# Antibody mutations at the interface with a UPF0175 family protein

Target, a UPF0175 family protein from Cyanophyceae: MMSQLKIDYPETLPDALQQMQEQFEQEAKMAMAVKLFEMKRISSGLAAQLAGINRITFLLNLHRYSTYGCYEVQ

Starting antibody Fv, numbered sequentially along each chain: VH: QVQLVQSGAEVKKPGSSVKVSCKASGGSFKYAVLGWVRQAPGQGLEWVGSVIPDLDFTNYARKFQGRVTITADKSSNIAYMELTSLRFEDTAVYYCARTENLRVRGSSKLGSQTYAVWGQGTTVTVSS VL: QSALTQPPSASGSPGQSVTISCTGTYNDIGKYDTVSWYQQHAGKVPKLMIFEVSNRPSGVPDRFSGSKSGNTASLTVSGLQAEDEADYYCSSTDFETGHQVFGGGTKLTVL

Predicted complex (target, then binder):
């Protein structure tokens, strides 16, 4: 059984991020799932369900959301 | 810059065990995936397993399940790969490798075990 | 654990283009964009050339490009140079097991 969350956002937001709308929405789901997981509010299994991917894929992609502006940039 | 420095070469007898270390220096990276990849002489790259030290999550190739143990010590930034019941065909260079936070604007792709940084390799020779 | 299938060799003349294929399954190549490509010169450690099917890390020349269609990924090296002579490996993650899988490698010769 699945529920839906409807989120209104400025229609210019995907363009500002240089993303298609579907890409923006997928990234938003993943970011929300990662944050809730890091806050210990949900398990990795529930976070993965929220992101729409399996648990192992979720865990293997956590590093993509850990740090912005790491000063060891290539 | 991040560097992965591995322990020195090992010569082992069949039936024994080897434990190779891999020390990361130059920065830490939350949820990085540290993998072990080996290459037998004249052969290709073969994945052995990986660990996500921040999660204590390990994963092993089916071929090595039961003979390999991968551990990590977050406080020292050292990971280990131990391979037991060594055989002649385990003779190889063993690399550690690690993911890096590679940014691509506008991308929502789900990458995974993208080994951006590699250790120098540790030669393990199994001979009698 | 099945390896990804690559041709064992490929060749081209300087200035030409060469494409190396990498065939796997829905679980490792088809479902997600998890393919990476590694270059290994003789006696050296592997170097990441392409990640997430088509992305280049900083410092990799734009003559290296990647793509995929279905369960087959491709690495294309255009404007071939002598320094491109190396072994090339594709790799990807099986999304159900989390296992990384490598191709058998392709020896690229510049004629």
């Amino acid at each position: 059984m699945m529920s839906q969350l409807k989120i209104d956002y400025p229609e210019t937001l995907p363009d500002a991020l240089q993303q298609m709308q579907e890409q923006f929405e997928q990234e938003a789901k993943m970011a929300m799932a990662v944050k809730l997981f890091e806050m210990k509010r949900i398990s990795s299994g529930l976070a993965a369900q929220l992101a729409g991917i399996n648990r192992i894929t979720f865990l293997l992609n956590l590093h993509r959301y850990s740090t912005y502006g790491c000063y060891e940039v290539q | 810059q991040v560097q992965l420095v591995q322990s020195g070469a090992e010569v082992k007898k069949p039936g024994s065990s080897v434990k190779v270390s891999c020390k990361a220096s130059g920065g830490s990276f939350k949820y990085a995936v540290l993998g072990w990849v080996r290459q037998a002489p004249g052969q290709g790259l073969e994945w052995v397993g990986s660990v996500i030290p921040d999660l204590d999550f390990t994963n092993y190739a089916r071929k090595f399940q039961g003979r390999v143990t991968i551990t990590a010590d977050k406080s020292s930034n050292i990971a280990y790969m131990e391979l037991t019941s060594l055989r002649f065909e385990d003779t190889a260079v063993y690399y550690c490798a690690r993911t890096e936070n590679l940014r691509v604007r506008g991308s929502s792709k789900l990458g995974s075990q993208t080994y951006a940084v590699w250790g120098q390799g540790t030669t393990v020779t199994v001979s009698s | 654990q099945s390896a990804l299938t690559q041709p064992p060799s490929a060749s081209g003349s300087p200035g030409q283009s060469v494409t190396i294929s990498c065939t796997g399954t829905y679980n490792d190549i088809g479902k997600y964009d998890t393919v990476s490509w590694y270059q290994q010169h003789a006696g050296k450690v592997p170097k990441l050339m392409i990640f997430e099917v088509s992305n280049r890390p900083s410092g990799v020349p734009d003559r290296f490009s990647g793509s995929k269609s279905g369960n087959t990924a491709s690495l294309t090296v255009s404007g071939l140079q002598a320094e491109d002579e190396a072994d090339y490996y594709c790799s990807s993650t099986d999304f159900e097991t989390g296992h990384q899988v490598f191709g058998g490698g392709t020896k690229l010769t510049v004629l």

All structures and changes in binding described here are computational predictions, unconfirmed by measurement.

## The middle of CDR-H3

The first mutant combines heavy-chain G106N and G111T and is predicted to be neutral. Gly106 only grazes the target, whereas Asn106 rests against target Gln18 and hydrogen bonds to it. Thr111 keeps glycine's backbone hydrogen bond to target Asn61 and adds a bond to target Arg64. The new bonds may do little more than replace bonds to water. The starting design remains the current lead.

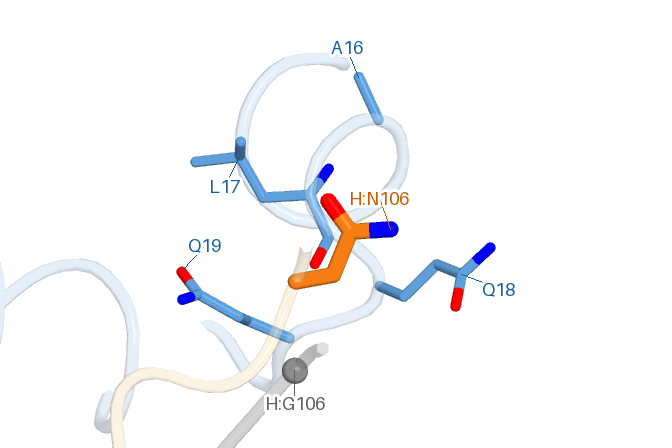
Heavy-chain G106N near target Leu17, Gln18 and Gln19, with the old residue in gray, the new one in orange and the target in blue. Each close-up shows one of several predicted models, with close polar atoms joined by dashes; the discussion ignores those that don't recur across predictions.

## CDR-H1 and target Glu38

With heavy-chain Y31N and light-chain T97F, the modelled interface deteriorates sharply. Tyr31 hydrogen bonds to target Glu38 and lies against Glu38, Leu62 and His63, while Thr97 merely brushes target Ile56. The mutant cannot be placed reliably on the target, so its contacts are unknown. Losing the broad aromatic ring is a plausible cause, although the light-chain mutation may contribute.

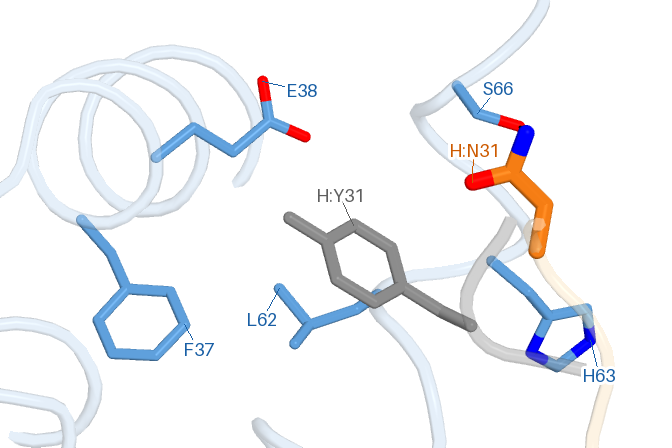
Heavy-chain Y31N beside target Glu38, Leu62 and His63.

Heavy-chain Y31L with G106R is expected to reduce affinity. Leucine is hydrophobic but offers neither tyrosine's flat ring nor its hydroxyl, and Arg106 brings bulk and charge where glycine skims target Leu17, Gln18, Gln19 and Gln23. No dependable bound structure emerges, and either mutation could be responsible.

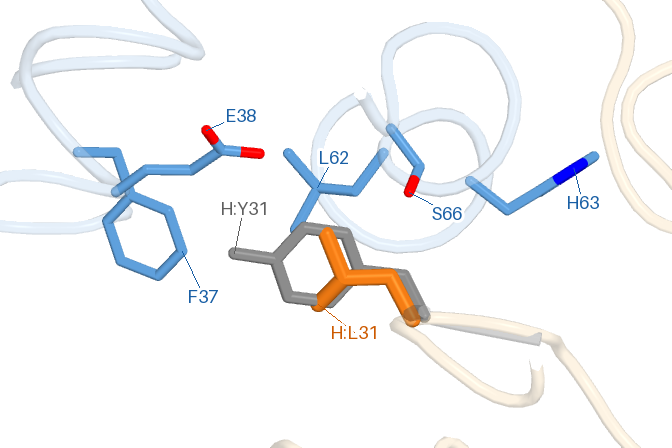
Heavy-chain Y31L with target Phe37, Glu38, Leu62 and His63.

Heavy-chain K30D, R103F and S107H, together with light-chain Y32N, are predicted to be strongly deleterious. In the current lead, Lys30 forms a salt bridge with target Glu38 and Arg103 hydrogen bonds to the backbone of target Thr67; Ser107 and Tyr32 are peripheral. Aspartate could repel Glu38, and a phenylalanine side chain cannot replace arginine's hydrogen bond. Both are inferences, since the mutant's placement is uncertain.

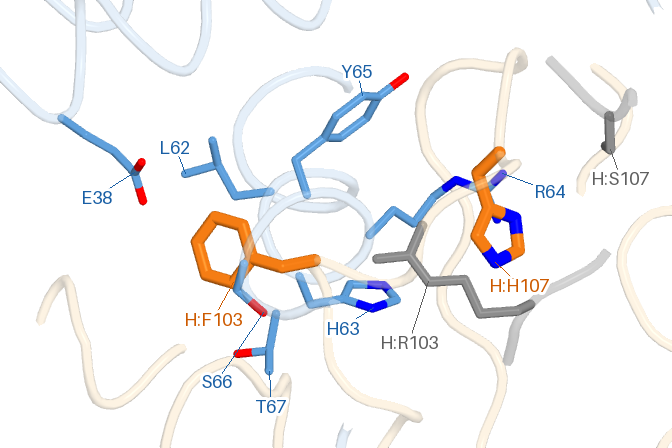
Heavy-chain R103F and S107H, laid onto the earlier design's pose, with target Glu38 and Leu62 through Thr67.

## Around the target helix bearing Leu59 and His63

Heavy-chain T99N is expected to enhance affinity, and this mutant becomes the current lead. At the base of CDR-H3, threonine and asparagine alike make only glancing contact with target His63. The mutation exchanges a beta-branched side chain for an amide, but the contacts do not explain the gain.

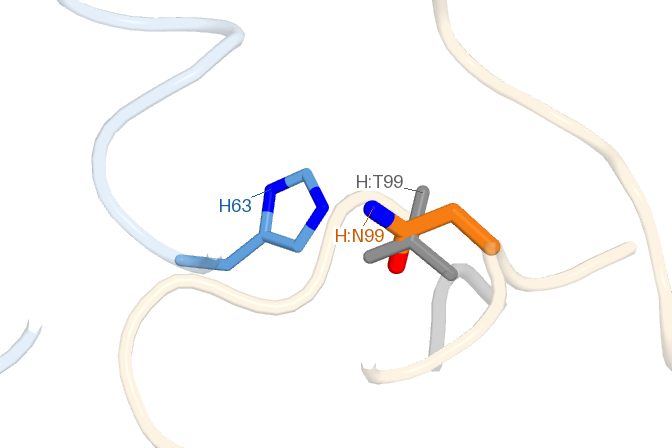
Heavy-chain T99N next to target His63.

Heavy-chain L55V leaves predicted binding essentially unchanged and is not carried forward. From CDR-H2, Leu55 reaches a hydrophobic patch formed by target Phe37, Leu59 and Leu62. The shorter valine retains only Phe37, suggesting that this position tolerates a smaller nonpolar side chain.

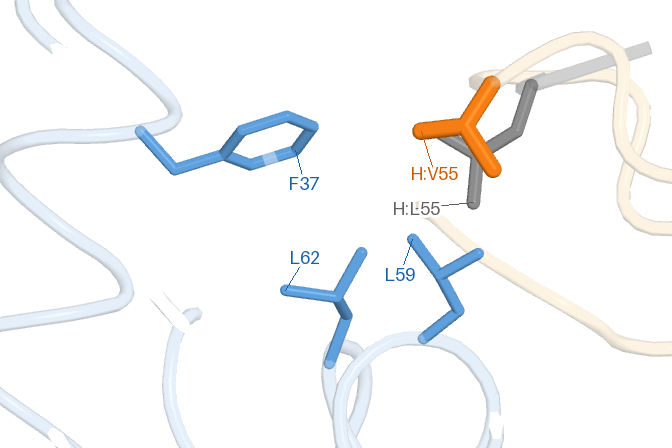
Heavy-chain L55V facing target Phe37, Leu59 and Leu62.

The mutant carrying heavy-chain Y31R, F57Y, N99S and L102P is expected to reduce affinity greatly. Arginine might seem a natural partner for target Glu38, but may not reproduce the fit of Tyr31 against target Leu62 and His63. Meanwhile, F57Y adds a hydroxyl near target Leu59, and the other mutations alter CDR-H3 near His63, with proline restricting the backbone. Without a trustworthy model of the complex, these remain possible causes.

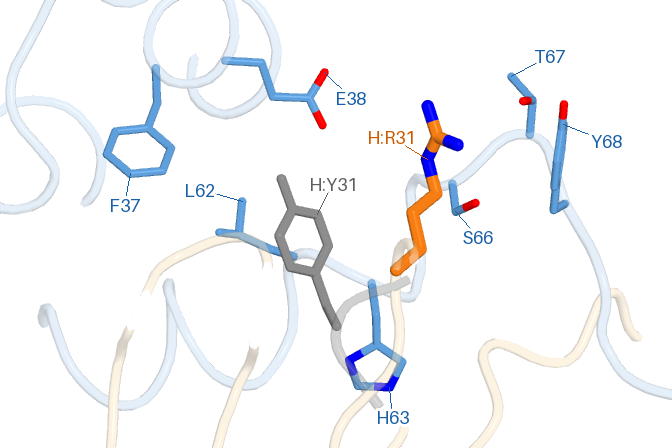
Heavy-chain Y31R among target Glu38, Leu62, His63 and Tyr68.

Combining heavy-chain K30Y, Y31T and S108D with light-chain E96N is predicted to be highly deleterious. The side chains that bond to target Glu38, Lys30 and Tyr31, are both replaced. Asp108 also puts a negative charge where serine sits against target Glu27, which may cause repulsion. Glu96 only skirts target Asn54 and Ile56. How this mutant would sit on the target is unresolved.

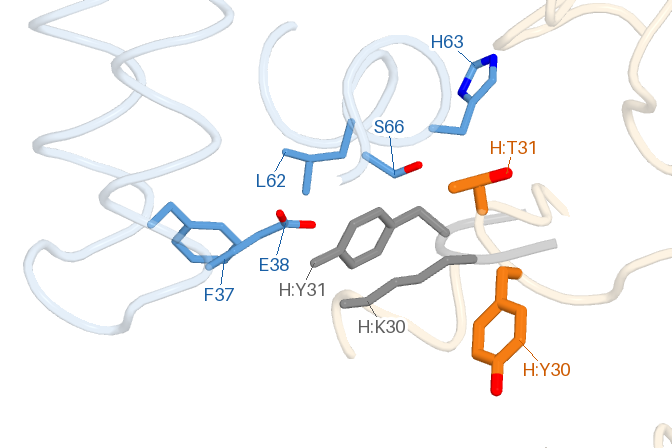
Heavy-chain Y31T and K30Y, laid onto the earlier design's pose, near target Glu38, Leu62 and His63.

Under heavy-chain L55D, S108F and L110I plus light-chain Y32W, the modelled interface deteriorates severely, and no reliable binding orientation remains. Asp55 would bring charge to the hydrophobic patch that accepts leucine or valine, probably at a high cost in lost hydration. Phe108 and Trp32 add bulk near target Glu27 and Ile53, respectively, and Ile110 reshapes a side chain that contacts target Ile53 and Asn61. Their individual effects cannot be separated.

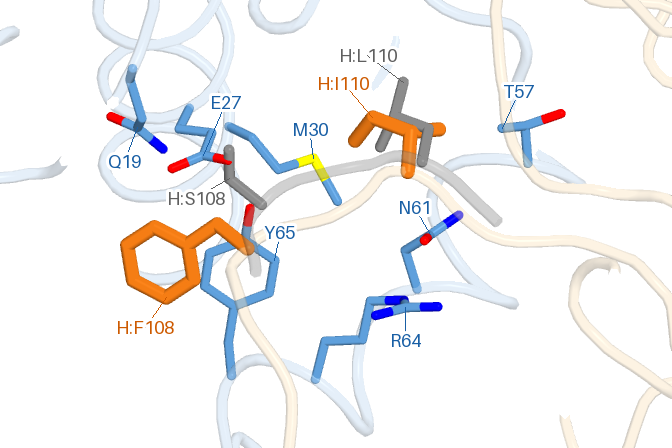
Heavy-chain L110I and S108F with target Glu27, Met30, Asn61 and Arg64.

Heavy-chain F57Q, R103Q and Q113L with light-chain E96Y are expected to reduce affinity substantially. In the current lead, Phe57 leans on target Leu59, Arg103 on target Tyr68 and Gln113 on target Leu60, while Glu96 lies at the margin. Replacing an aromatic ring with a polar amide beside Leu59 could weaken hydrophobic packing, but the mutant's own contacts cannot be assigned with confidence.

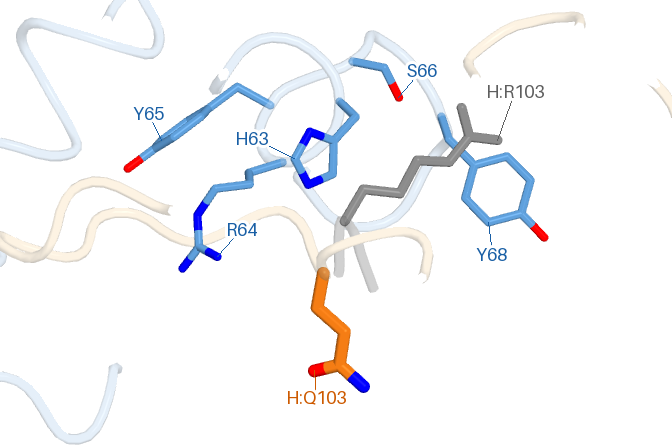
Heavy-chain R103Q, laid onto the earlier design's pose, near target His63, Arg64, Tyr65 and Tyr68.

Heavy-chain Y31V alone is predicted to be strongly deleterious. Short, branched valine cannot make tyrosine's side-chain hydrogen bond to target Glu38 and probably covers much less of target Leu62 and His63. No convincing complex is obtained. This mutant isolates position 31, supporting the idea that losing Tyr31 also harms the earlier combinations that replace it.

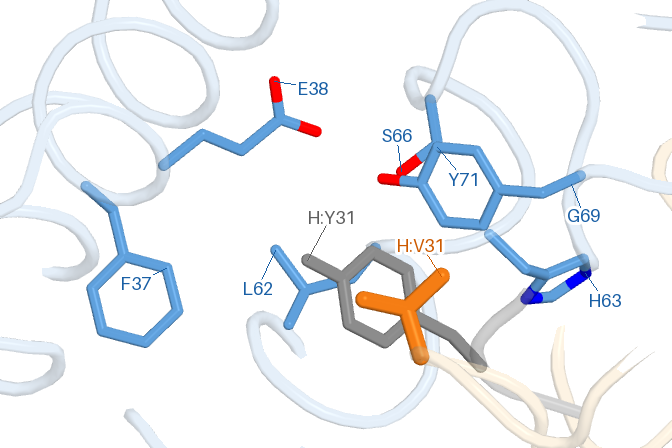
Heavy-chain Y31V opposite target Phe37, Glu38, Leu62 and His63.

## CDR-H3 beside target Glu27 and Arg64

With heavy-chain K109P and S112G, the modelled interface improves greatly, and both mutations join Asn99 in the current lead. Lys109 makes a backbone hydrogen bond to target Arg64. Pro109 instead makes one to target Tyr65 and nestles against the target helix at Gln23, Gln26 and Glu27. Nearby, heavy-chain Gly106 and Ser107 gain backbone hydrogen bonds to target Leu17 and Gln19, respectively.

The gain comes even though heavy-chain Leu55 loses contact with target Leu62 and heavy-chain Arg103 approaches the like charge of target Arg64. Neither Ser112 nor Gly112 touches the target consistently. Proline may set the loop's shape while glycine allows a turn that accommodates it, but the credit belongs to the pair.

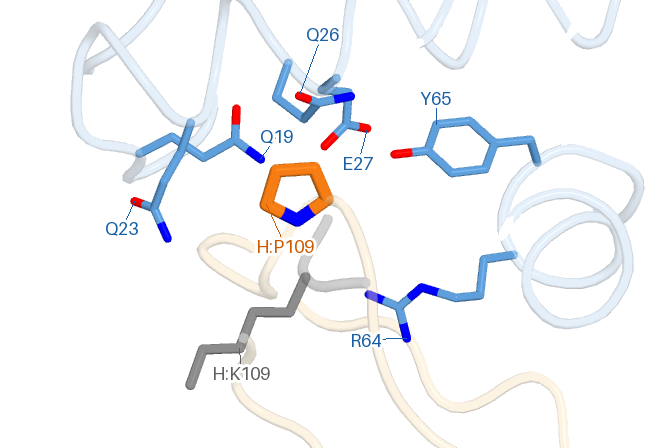
Heavy-chain K109P with target Gln23, Gln26, Glu27, Arg64 and Tyr65.

Heavy-chain N99S, L110I and Q113P with light-chain E96S are predicted to be beneficial, and all pass into the current lead. Asn99 by now hydrogen bonds to target His63; serine keeps such a bond and also packs against that residue. Ile110 retains target Gln26, Met30 and Ile53 but gives up Asn61. Pro113 trades a hydrogen bond to the backbone of target Leu60 for packing against it, and Ser96 loses a backbone hydrogen bond to target Asn54.

Elsewhere, heavy-chain Asn101 and Pro109 gain hydrogen bonds with target Arg64, while the salt bridge from heavy-chain Lys30 to target Glu38 disappears. A better-seated CDR-H3 may outweigh the losses. N99S and L110I both appear in earlier, rejected mutants, a reminder that a combination's outcome is not a verdict on each member.

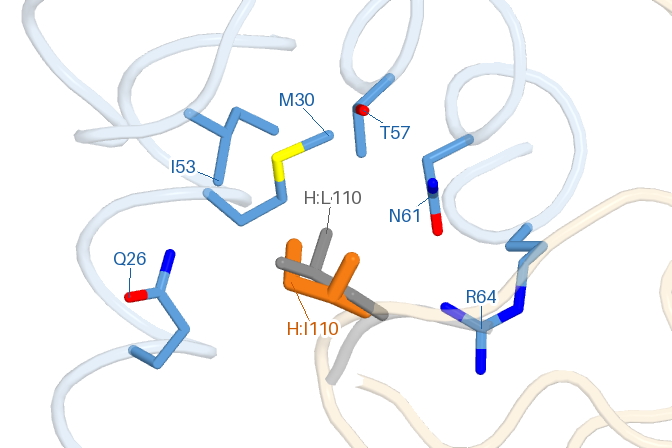
Heavy-chain L110I among target Gln26, Met30, Ile53 and Asn61.

Heavy-chain G111D is expected to reduce affinity sharply and is not kept. Asp111 preserves the backbone hydrogen bond to target Asn61 and comes to rest against target Arg64, and heavy-chain Lys30 even regains its salt bridge. These contacts do not explain the loss. Threonine appears tolerated here in the first mutant, so partial burial of a charge may be the problem, or the remodelled loop may now depend on glycine.

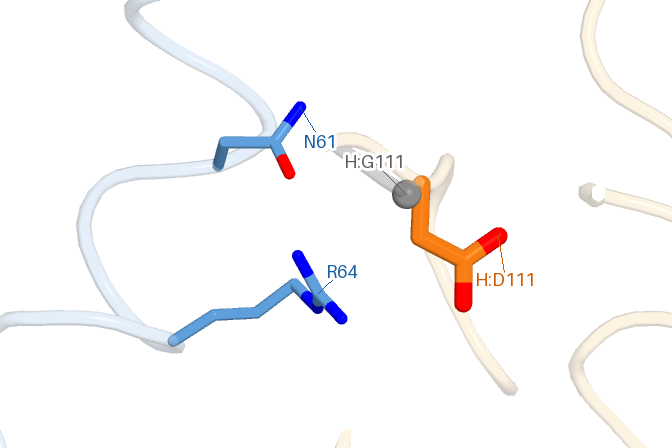
Heavy-chain G111D beside target Asn61 and Arg64.

Heavy-chain R103S is predicted to be deleterious, so the current lead stands. Despite the nearby positive charge of target Arg64, Arg103 hydrogen bonds to that residue's backbone, lies along target Arg64 and Tyr65, and forms a salt bridge with target Glu27. Serine offers only a hydrogen bond to Arg64. New contacts from heavy-chain Asn101 to target His63 and from heavy-chain Arg105 to target Leu17 apparently do not make up for arginine's reach and charge.

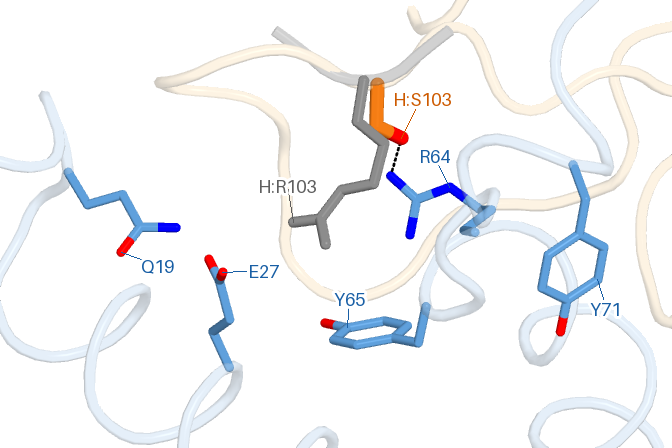
Heavy-chain R103S with target Glu27, Arg64 and Tyr65.

## The interface as a whole

The best design carries heavy-chain T99S, K109P, L110I, S112G and Q113P, plus light-chain E96S. Its modelled interface is confidently placed and greatly improved over the start.

Final sequence: VH: QVQLVQSGAEVKKPGSSVKVSCKASGGSFKYAVLGWVRQAPGQGLEWVGSVIPDLDFTNYARKFQGRVTITADKSSNIAYMELTSLRFEDTAVYYCARSENLRVRGSSPIGGPTYAVWGQGTTVTVSS VL: QSALTQPPSASGSPGQSVTISCTGTYNDIGKYDTVSWYQQHAGKVPKLMIFEVSNRPSGVPDRFSGSKSGNTASLTVSGLQAEDEADYYCSSTDFSTGHQVFGGGTKLTVL

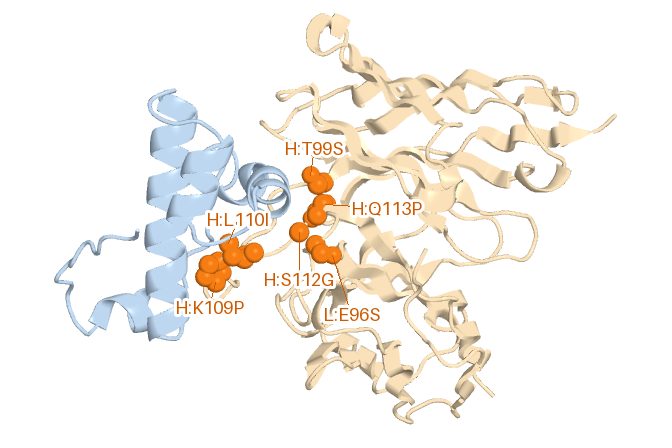
The final complex, with the target in pale blue, the antibody in pale orange and side chains that differ from the start as orange spheres.

The predictions favor nonpolar and aromatic cover for the target helix from Ile56 to His63. Heavy-chain Val33, Ile52, Leu55, Phe57 and Pro113 supply much of it, with valine also tolerated at 55. Heavy-chain Tyr31 has the clearest support. Its ring may matter more than its hydroxyl, because the final model keeps its packing without the hydrogen bond to target Glu38.

In heavy-chain CDR-H3, they favor a small polar residue at 99 beside target His63, arginine at 103 reaching target Glu27, Pro109 paired with Gly112, and a branched hydrophobic residue at 110 against target Met30 and Ile53. Backbone hydrogen bonds from this loop extend the interface. Light-chain Glu52 pairs with target Arg64 and light-chain Phe95 bonds through its backbone to target Asn54 and Thr57, though neither position is tested by mutation.

The predictions argue against replacing heavy-chain Tyr31, shortening heavy-chain Arg103 to serine, or placing aspartate at heavy-chain 111 and, less certainly, 55. Overall, they appear to reward a CDR-H3 shape that fits the target more than the addition of any isolated polar contact.